A binder for this site must cover exposed nonpolar side chains on a helix while accommodating the acidic groups beside them and the charged loops nearby. The target is the MntA family adenylyltransferase antitoxin of a type VII toxin-antitoxin system from Desulfallas sp. Bu1-1, and the design is a 74-residue minibinder. Every structure and effect described here is predicted by computation rather than measured.

Target sequence: MARTAHTPGLINIEPFIPALLKYFANNNDITAAYLYGSYGTGAQTPLSDVDLGILLTQGVKRTLIKQMEIESDIAGICRNDDINVLILNDGPVLLQFKVISTGRLLYERDPHTVNNFQEIFYPRSIF

Starting binder sequence: QLLDADLRGNYQKFRLKNGRLAFAARRPDDDDDDDADVVVYMVNPDGSSIIRPVTLPVDENGRFSRADVERALQ

Computed backbone of the complex, before any changes:
């Protein structure tokens, strides 16, 4: 099934990660990026999309246009339209928890900001 | 502006025949039963973007068809 160039197969963004990291580094509106969902956990099927969670820099207006812009940029970089972007900053707590607990951190501009975001769910005082 | 409203997670993506990538989102204050007020954000292959308001039929699940999106953008 996955043996021909024309057969639908698992989406693989790994060859494009260096270009994605460069994009993230050059876009000051983005402070962190997570790869999550079935791609992030290794549970992909040939019908699975790739899910990216984006943490925007404080003060950036969090709009659907911003989400669509980033999703379009990433689709172009990865040469694949089946990539979904979620802006994490104001998302539901359960979705935020899913992203950080099952996801792969691809990019962080400032480790203190990312650590503070994740500590909402894993407070240091528990340990 | 028209697309400053928070429409999170409620859009459909279409790769159009002309090579544009289109994001179609229903406006939050739309009250039509059969037709939706929709904003289409489109990205050209060169990276430039276009935003167009259109009216689209919706199916019983509230989803748009690619054919109707293509027709509305003609």
């Amino acid at each position: 099934m996955a043996r021909t160039a024309h057969t639908p197969g698992l989406i693989n963004i790994e060859p494009f990660i260096p270009a994605l990291l460069k994009y993230f580094a050059n876009n000051n509106d983005i402070t962190a990026a997570y790869l999550y969902g079935s791609y992030g956990t290794g549970a992909q099927t040939p019908l699975s999309d790739v899910d990216l969670g984006i943490l925007l820099t404080q003060g950036v207006k969090r709009t659907l246009i911003k989400q669509m812009e980033i999703e379009s940029d990433i689709a172009g970089i990865c040469r694949n339209d089946d990539i979904n972007v979620l802006i994490l900053n104001d998302g539901p707590v359960l979705l935020q928890f899913k992203v950080i607990s099952t996801g792969r951190l691809l990019y962080e501009r400032d480790p203190h900001t990312v650590n503070n975001f994740q500590e909402i769910f894993y407070p240091r005082s528990i340990f | 502006q028209l697309l400053d409203a928070d429409l999170r997670g409620n859009y459909q993506k279409f790769r159009l025949k002309n090579g544009r990538l289109a994001f179609a989102a229903r406006r939050p204050d739309d009250d039509d039963d059969d037709d939706a007020d929709v904003v289409v954000y489109m990205v050209n292959p060169d990276g430039s973007s276009i935003i167009r308001p259109v009216t689209l039929p919706v199916d019983e699940n509230g989803r748009f068809s690619r054919a109707d999106v293509e027709r509305a953008l003609q």

All mutations are in the binder. Each step is made from, and compared with, the current lead, initially the starting design.

## Step 1

Leucine 3 to lysine, leucine 7 to asparagine and tyrosine 41 to phenylalanine are together predicted to be deleterious, and are not kept. The two loop positions give up their contacts with target Ile65 and Leu64, the binder shifts, and its Asp4 loses a salt bridge to target Lys61. On strand 3, Phe41 reaches target Ile65 as well as Met68 and Glu69, but the loop's losses may outweigh this gain.

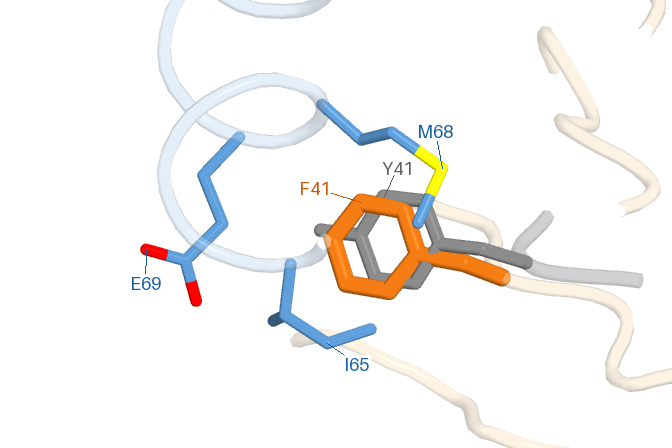
Tyrosine 41 to phenylalanine, with the old side chain gray, the new one orange, and target Ile65, Met68 and Glu69 blue. Only one of the repeated predictions is pictured each time, with dashes for its possible hydrogen bonds; some don't hold up in repeat predictions, and the text doesn't count them.

## Step 2

With arginine 8 to histidine, lysine 13 to tyrosine and tyrosine 41 to phenylalanine, predicted binding is sharply reduced. The variant cannot be placed reliably. In the current lead, Arg8 rests against target Asp90, while Lys13 on strand 1 pairs with target Glu71 and hydrogen bonds to the target backbone at Asp81 and Ile83. An uncharged tyrosine probably cannot reproduce that network.

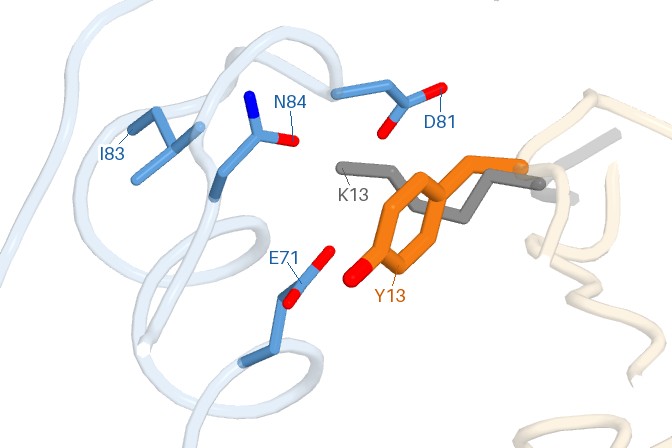
Lysine 13 to tyrosine, overlaid on the earlier pose, near target Glu71, Asp81 and Ile83.

## Step 3

Leucine 3 to isoleucine, leucine 7 to isoleucine and arginine 15 to glutamate give a design expected to be a much weaker binder. No dependable complex emerges. Glutamate puts a negative charge where Arg15 formed a salt bridge with target Asp81, suggesting repulsion, although the reshaped loop side chains may also contribute.

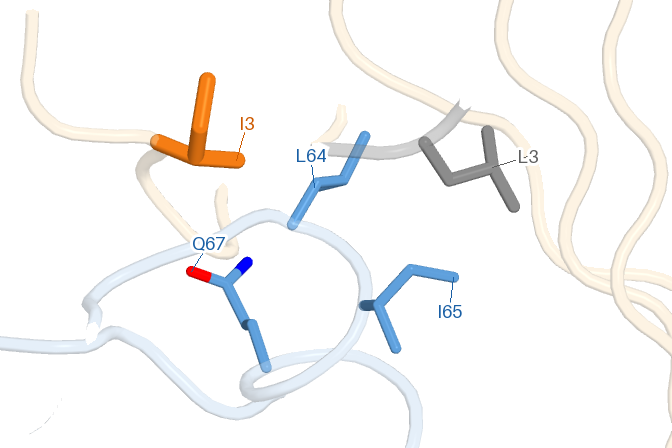
Leucine 3 to isoleucine, overlaid on the earlier pose, near target Leu64, Ile65 and Gln67.

## Step 4

Combining leucine 3 to phenylalanine, leucine 21 to tryptophan and tyrosine 41 to phenylalanine is predicted to be severely damaging. The binding geometry becomes uncertain. Leu3 lay against target Ile65, and Leu21 on strand 2 against target Asp81, so bulky rings may fit poorly in either place.

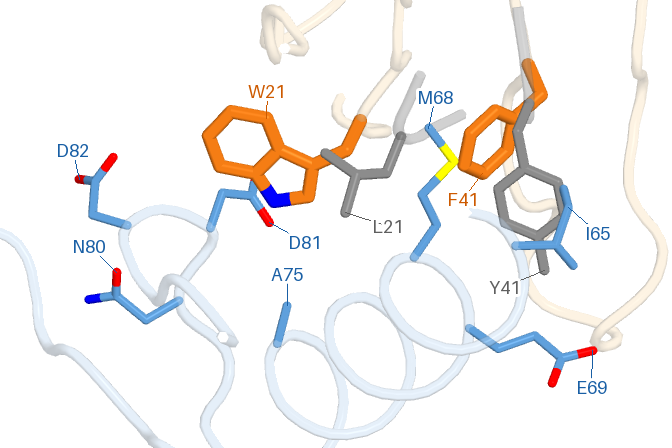
Tyrosine 41 to phenylalanine and leucine 21 to tryptophan, overlaid on the earlier pose, with target Met68, Ala75 and Asp81.

## Step 5

Arginine 8 to asparagine, tyrosine 41 to phenylalanine and serine 49 to lysine are together predicted to be beneficial, and this design becomes the current lead. On strand 4, Lys49 forms a salt bridge with target Glu69 where serine had no lasting contact. Binder Phe41 and Ile51 both gain contact with target Ile65, while Asn8 only grazes target Leu64. Charge pairing and nonpolar burial plausibly offset the loss of contacts from binder Asp4 and Val43 to target Lys61 and Ser72.

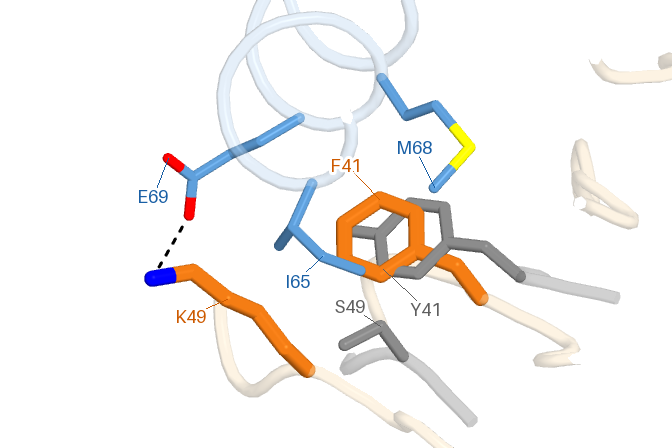
Tyrosine 41 to phenylalanine and serine 49 to lysine, with target Ile65, Met68 and Glu69.

## Step 6

With valine 43 to lysine alone, predicted binding is improved, and the mutation is carried forward. Valine on strand 3 scarcely reached target Ser72 and Asp73. Lysine forms salt bridges with target Glu69 and Asp73, so its length and positive charge appear to suit this acidic stretch of helix.

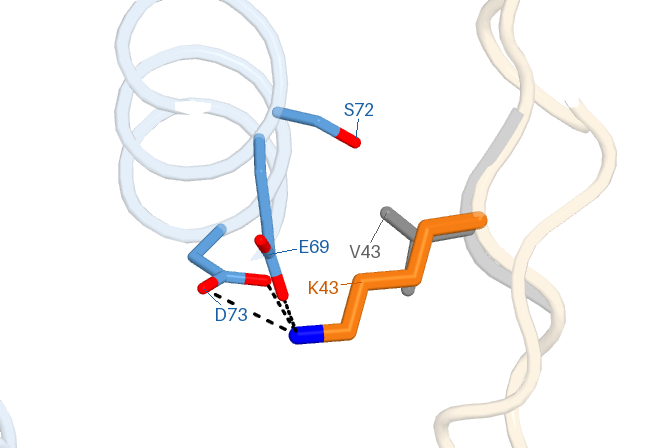
Valine 43 to lysine, with target Glu69, Ser72 and Asp73.

## Step 7

Aspartate 4 to tryptophan, tyrosine 11 to asparagine and lysine 43 to arginine make the design far less likely to bind, by the model. Its placement is unresolved. In the current lead, Asp4 again pairs with target Lys61, and loop residue Tyr11 spans target Leu64, Gln67, Met68 and Glu71. Asparagine probably covers too little of that surface, though its effect is not isolated.

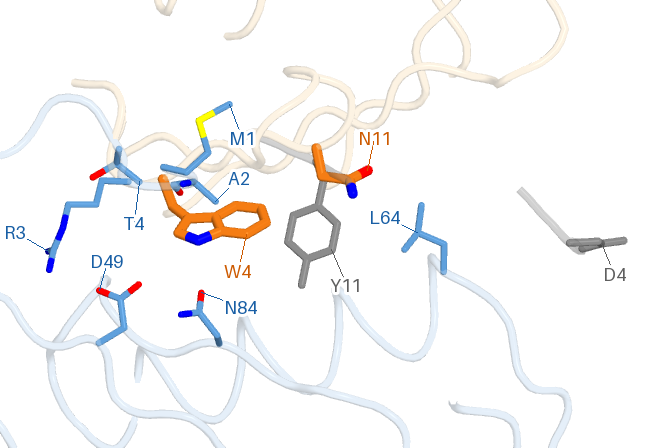
Tyrosine 11 to asparagine and aspartate 4 to tryptophan, overlaid on the earlier pose, with target residues including Leu64 and Asn84.

## Step 8

Phenylalanine 23 to histidine, phenylalanine 41 to alanine and arginine 66 to methionine are predicted to be strongly deleterious as a set. No trustworthy pose results. Both phenylalanines, on strands 2 and 3, covered target Met68, and a polar ring and a methyl group would probably leave it exposed. Arg66, in the binder's helix, had no stable target contact.

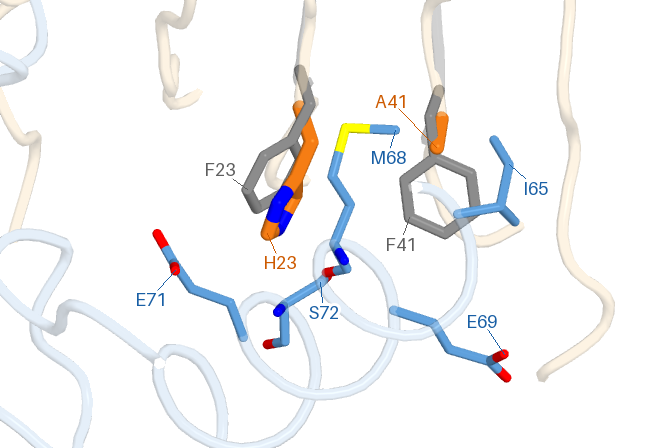
Phenylalanine 23 to histidine and phenylalanine 41 to alanine, overlaid on the earlier pose, with target Ile65, Met68 and Glu71.

## Step 9

Combining leucine 3 to aspartate, alanine 5 to leucine and aspartate 6 to valine is predicted to be advantageous, and all three enter the current lead. Leu5 settles against target Leu64 and Ile65, which alanine did not engage, and this nonpolar contact is the likeliest explanation. Elsewhere in the loop, position 3 stays marginal, now near target Lys61, and Val6 touches target Leu64 less than aspartate did.

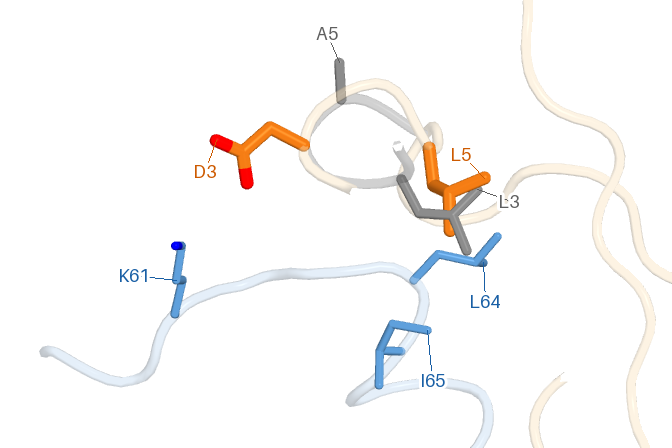
Leucine 3 to aspartate and alanine 5 to leucine, with the old binder overlaid on the new pose, near target Lys61, Leu64 and Ile65.

## Step 10

After valine 6 to histidine, phenylalanine 23 to lysine and lysine 43 to arginine, the design is expected to be a far weaker binder. Its contacts cannot be assigned. Phe23 lay across target Met68, Glu71 and Ser72, and replacing its ring with a charged chain seems more disruptive than the charge-preserving exchange at position 43.

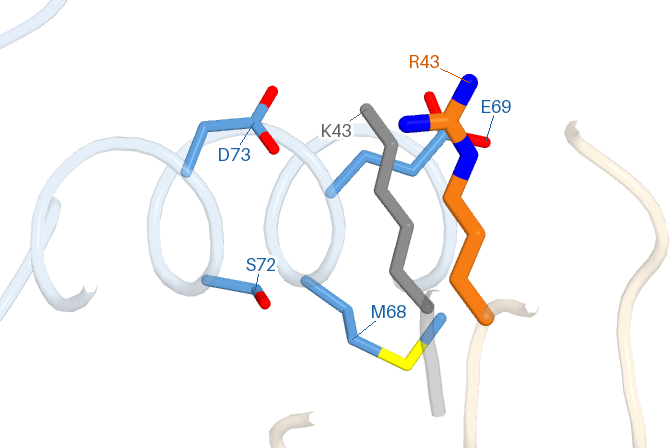
Lysine 43 to arginine, with target Glu69, Ser72 and Asp73.

## Step 11

With leucine 5 to phenylalanine, alanine 25 to lysine and phenylalanine 41 to aspartate, predicted binding is greatly reduced. Phe5 keeps target Leu64 but loses Ile65, Asp41 only skims the target helix, and binder Lys43 loses its salt bridge to target Glu69. New contacts, including Lys25 against target Leu64, apparently cannot compensate. A carboxylate seems ill suited to this nonpolar and acidic surface.

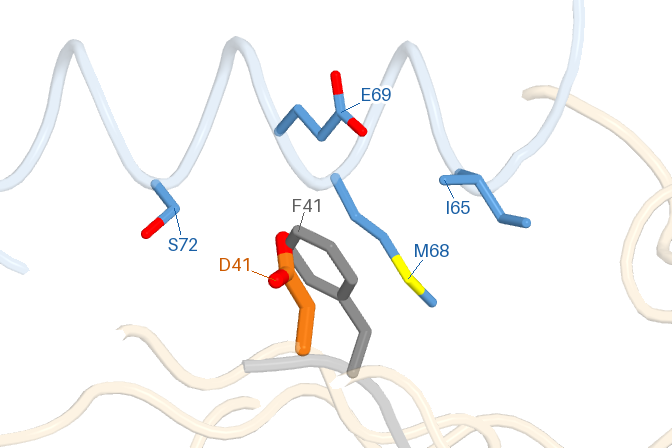
Phenylalanine 41 to aspartate, with target Ile65, Met68 and Glu69.

## Step 12

Leucine 5 to isoleucine, arginine 15 to phenylalanine and phenylalanine 41 to leucine are predicted to be highly damaging together. The model finds no convincing arrangement. Phe15 cannot retain the salt bridge to target Asp81, and the other two mutations may loosen the fit around target Ile65.

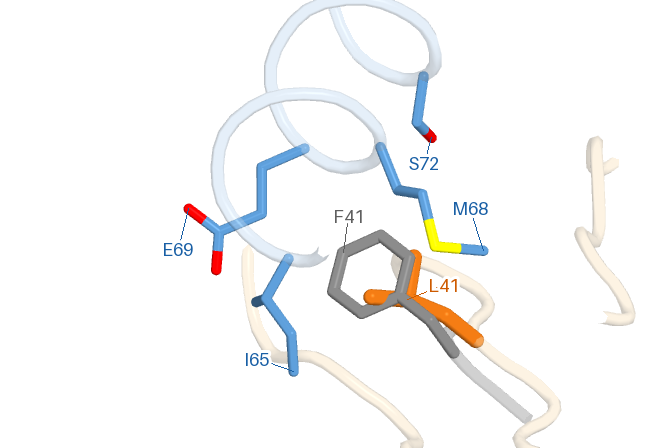
Phenylalanine 41 to leucine, with target Ile65, Met68 and Glu69.

## Step 13

A design bearing leucine 7 to isoleucine, valine 39 to methionine and phenylalanine 41 to leucine is much less likely to bind, by the model. Ile7 preserves the current lead's contacts with target Arg62, Thr63 and Ile87, and position 39 remains peripheral. Leu41 still meets target Ile65 and Met68, but target Glu69 loses both this neighbour and its salt bridge to binder Lys43. Nonpolar character alone may therefore be insufficient at position 41.

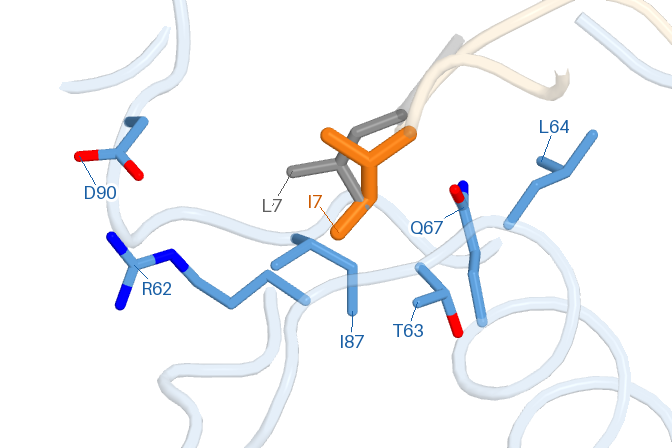
Leucine 7 to isoleucine, with target Arg62, Thr63 and Ile87.

## Step 14

Leucine 5 to tyrosine, arginine 15 to asparagine and phenylalanine 41 to lysine leave predicted binding severely reduced. No reliable structure is available to explain it. Likely costs are the lost charge pairing with target Asp81 and the polar groups introduced beside target Leu64, Ile65 and Met68.

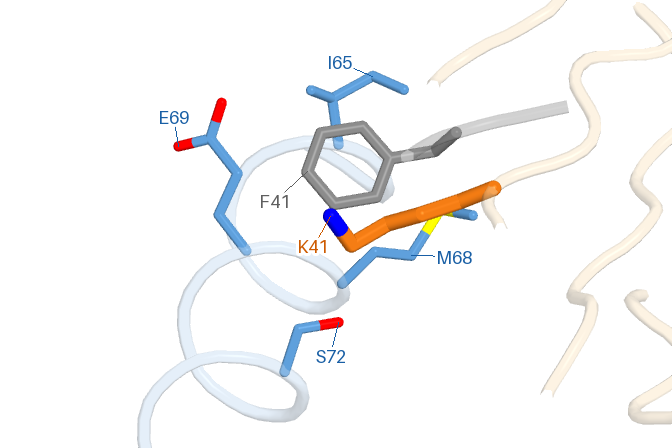
Phenylalanine 41 to lysine, with target Ile65, Met68 and Glu69.

## Step 15

Leucine 5 to isoleucine, leucine 7 to alanine and tyrosine 11 to phenylalanine are together predicted to be roughly neutral, and the current lead stands. Phe11 keeps the ring contacts but lacks the hydrogen bond to target Glu71, and binder Asn8 loses one to target Gln67. In possible compensation, Ile5 and Ala7 form backbone hydrogen bonds with target Leu64 and Arg62, and binder Asp4 regains its salt bridge to target Lys61.

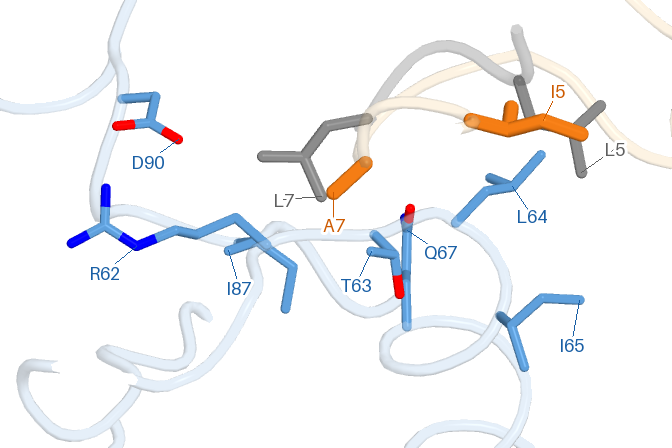
Leucine 7 to alanine and leucine 5 to isoleucine, with target Arg62, Thr63, Leu64 and Ile87.

## Step 16

Leucine 7 to tyrosine, phenylalanine 23 to methionine and lysine 49 to phenylalanine yield what is expected to be a much weaker binder. The binder moves, Tyr7 merely brushes target Arg62, and Met23 retains only target Met68. Phe49 lies against target Ile65, Met68 and Glu69 but forfeits the salt bridge. Binder Leu5 also leaves target Ile65, and binder Asn8 stops hydrogen bonding to target Gln67, suggesting widespread disruption.

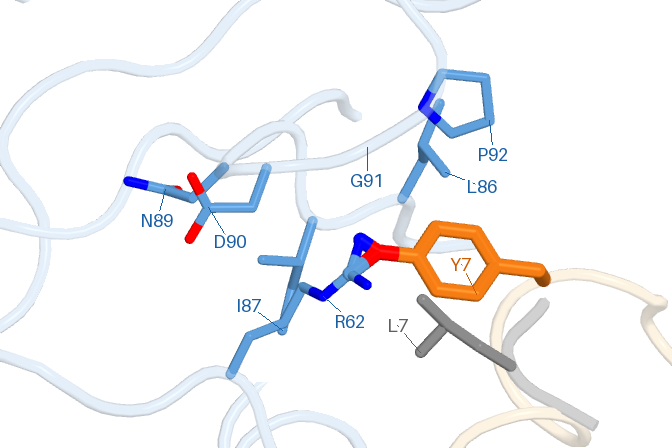
Leucine 7 to tyrosine, with the old binder overlaid on the new pose, near target Arg62, Ile87 and Asp90.

## The resulting design

The best design carries the mutations of steps 5, 6 and 9, and its predicted binding is greatly improved over the start, with a confidently modelled interface.

Final binder sequence: QLDDLVLNGNYQKFRLKNGRLAFAARRPDDDDDDDADVVVFMKNPDGSKIIRPVTLPVDENGRFSRADVERALQ

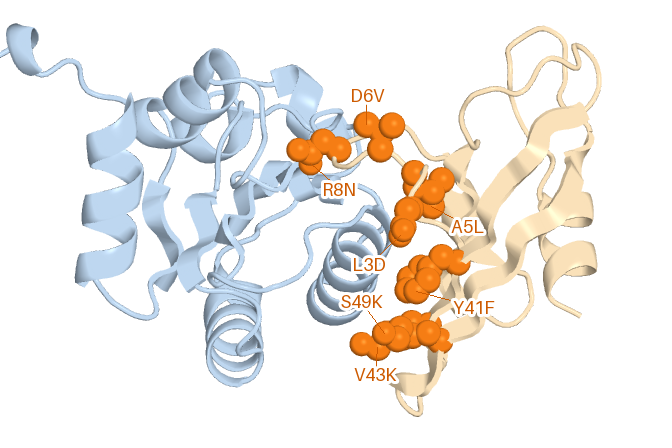
The final complex, with the target pale blue, the binder pale orange and side chains that differ from the start as orange spheres.

The predictions favor a nonpolar centre with a positively charged edge. Aromatic rings at binder positions 11, 23 and 41 surround target Met68, and the hydroxyl at position 11 appears dispensable in at least one context. Aliphatic binder residues extend the cover: Leu5 over target Leu64 and Ile65, Ile51 over target Ile65, and Leu7 against target Arg62, Thr63 and Ile87. Binder Asn8 supplies hydrogen bonds to target Gln67 and the backbone of target Ile87. At the edge, binder Lys13 pairs with target Glu71, Arg15 with target Asp81, Lys43 with target Glu69 and Asp73, and Lys49 with target Glu69.

The predictions disfavor designs that replace the central rings with smaller or polar side chains, or that remove the positive charge at binder positions 13, 15 or 49. Only valine 43 to lysine is tested alone, so the other preferences are inferences from combined mutations and modelled contacts.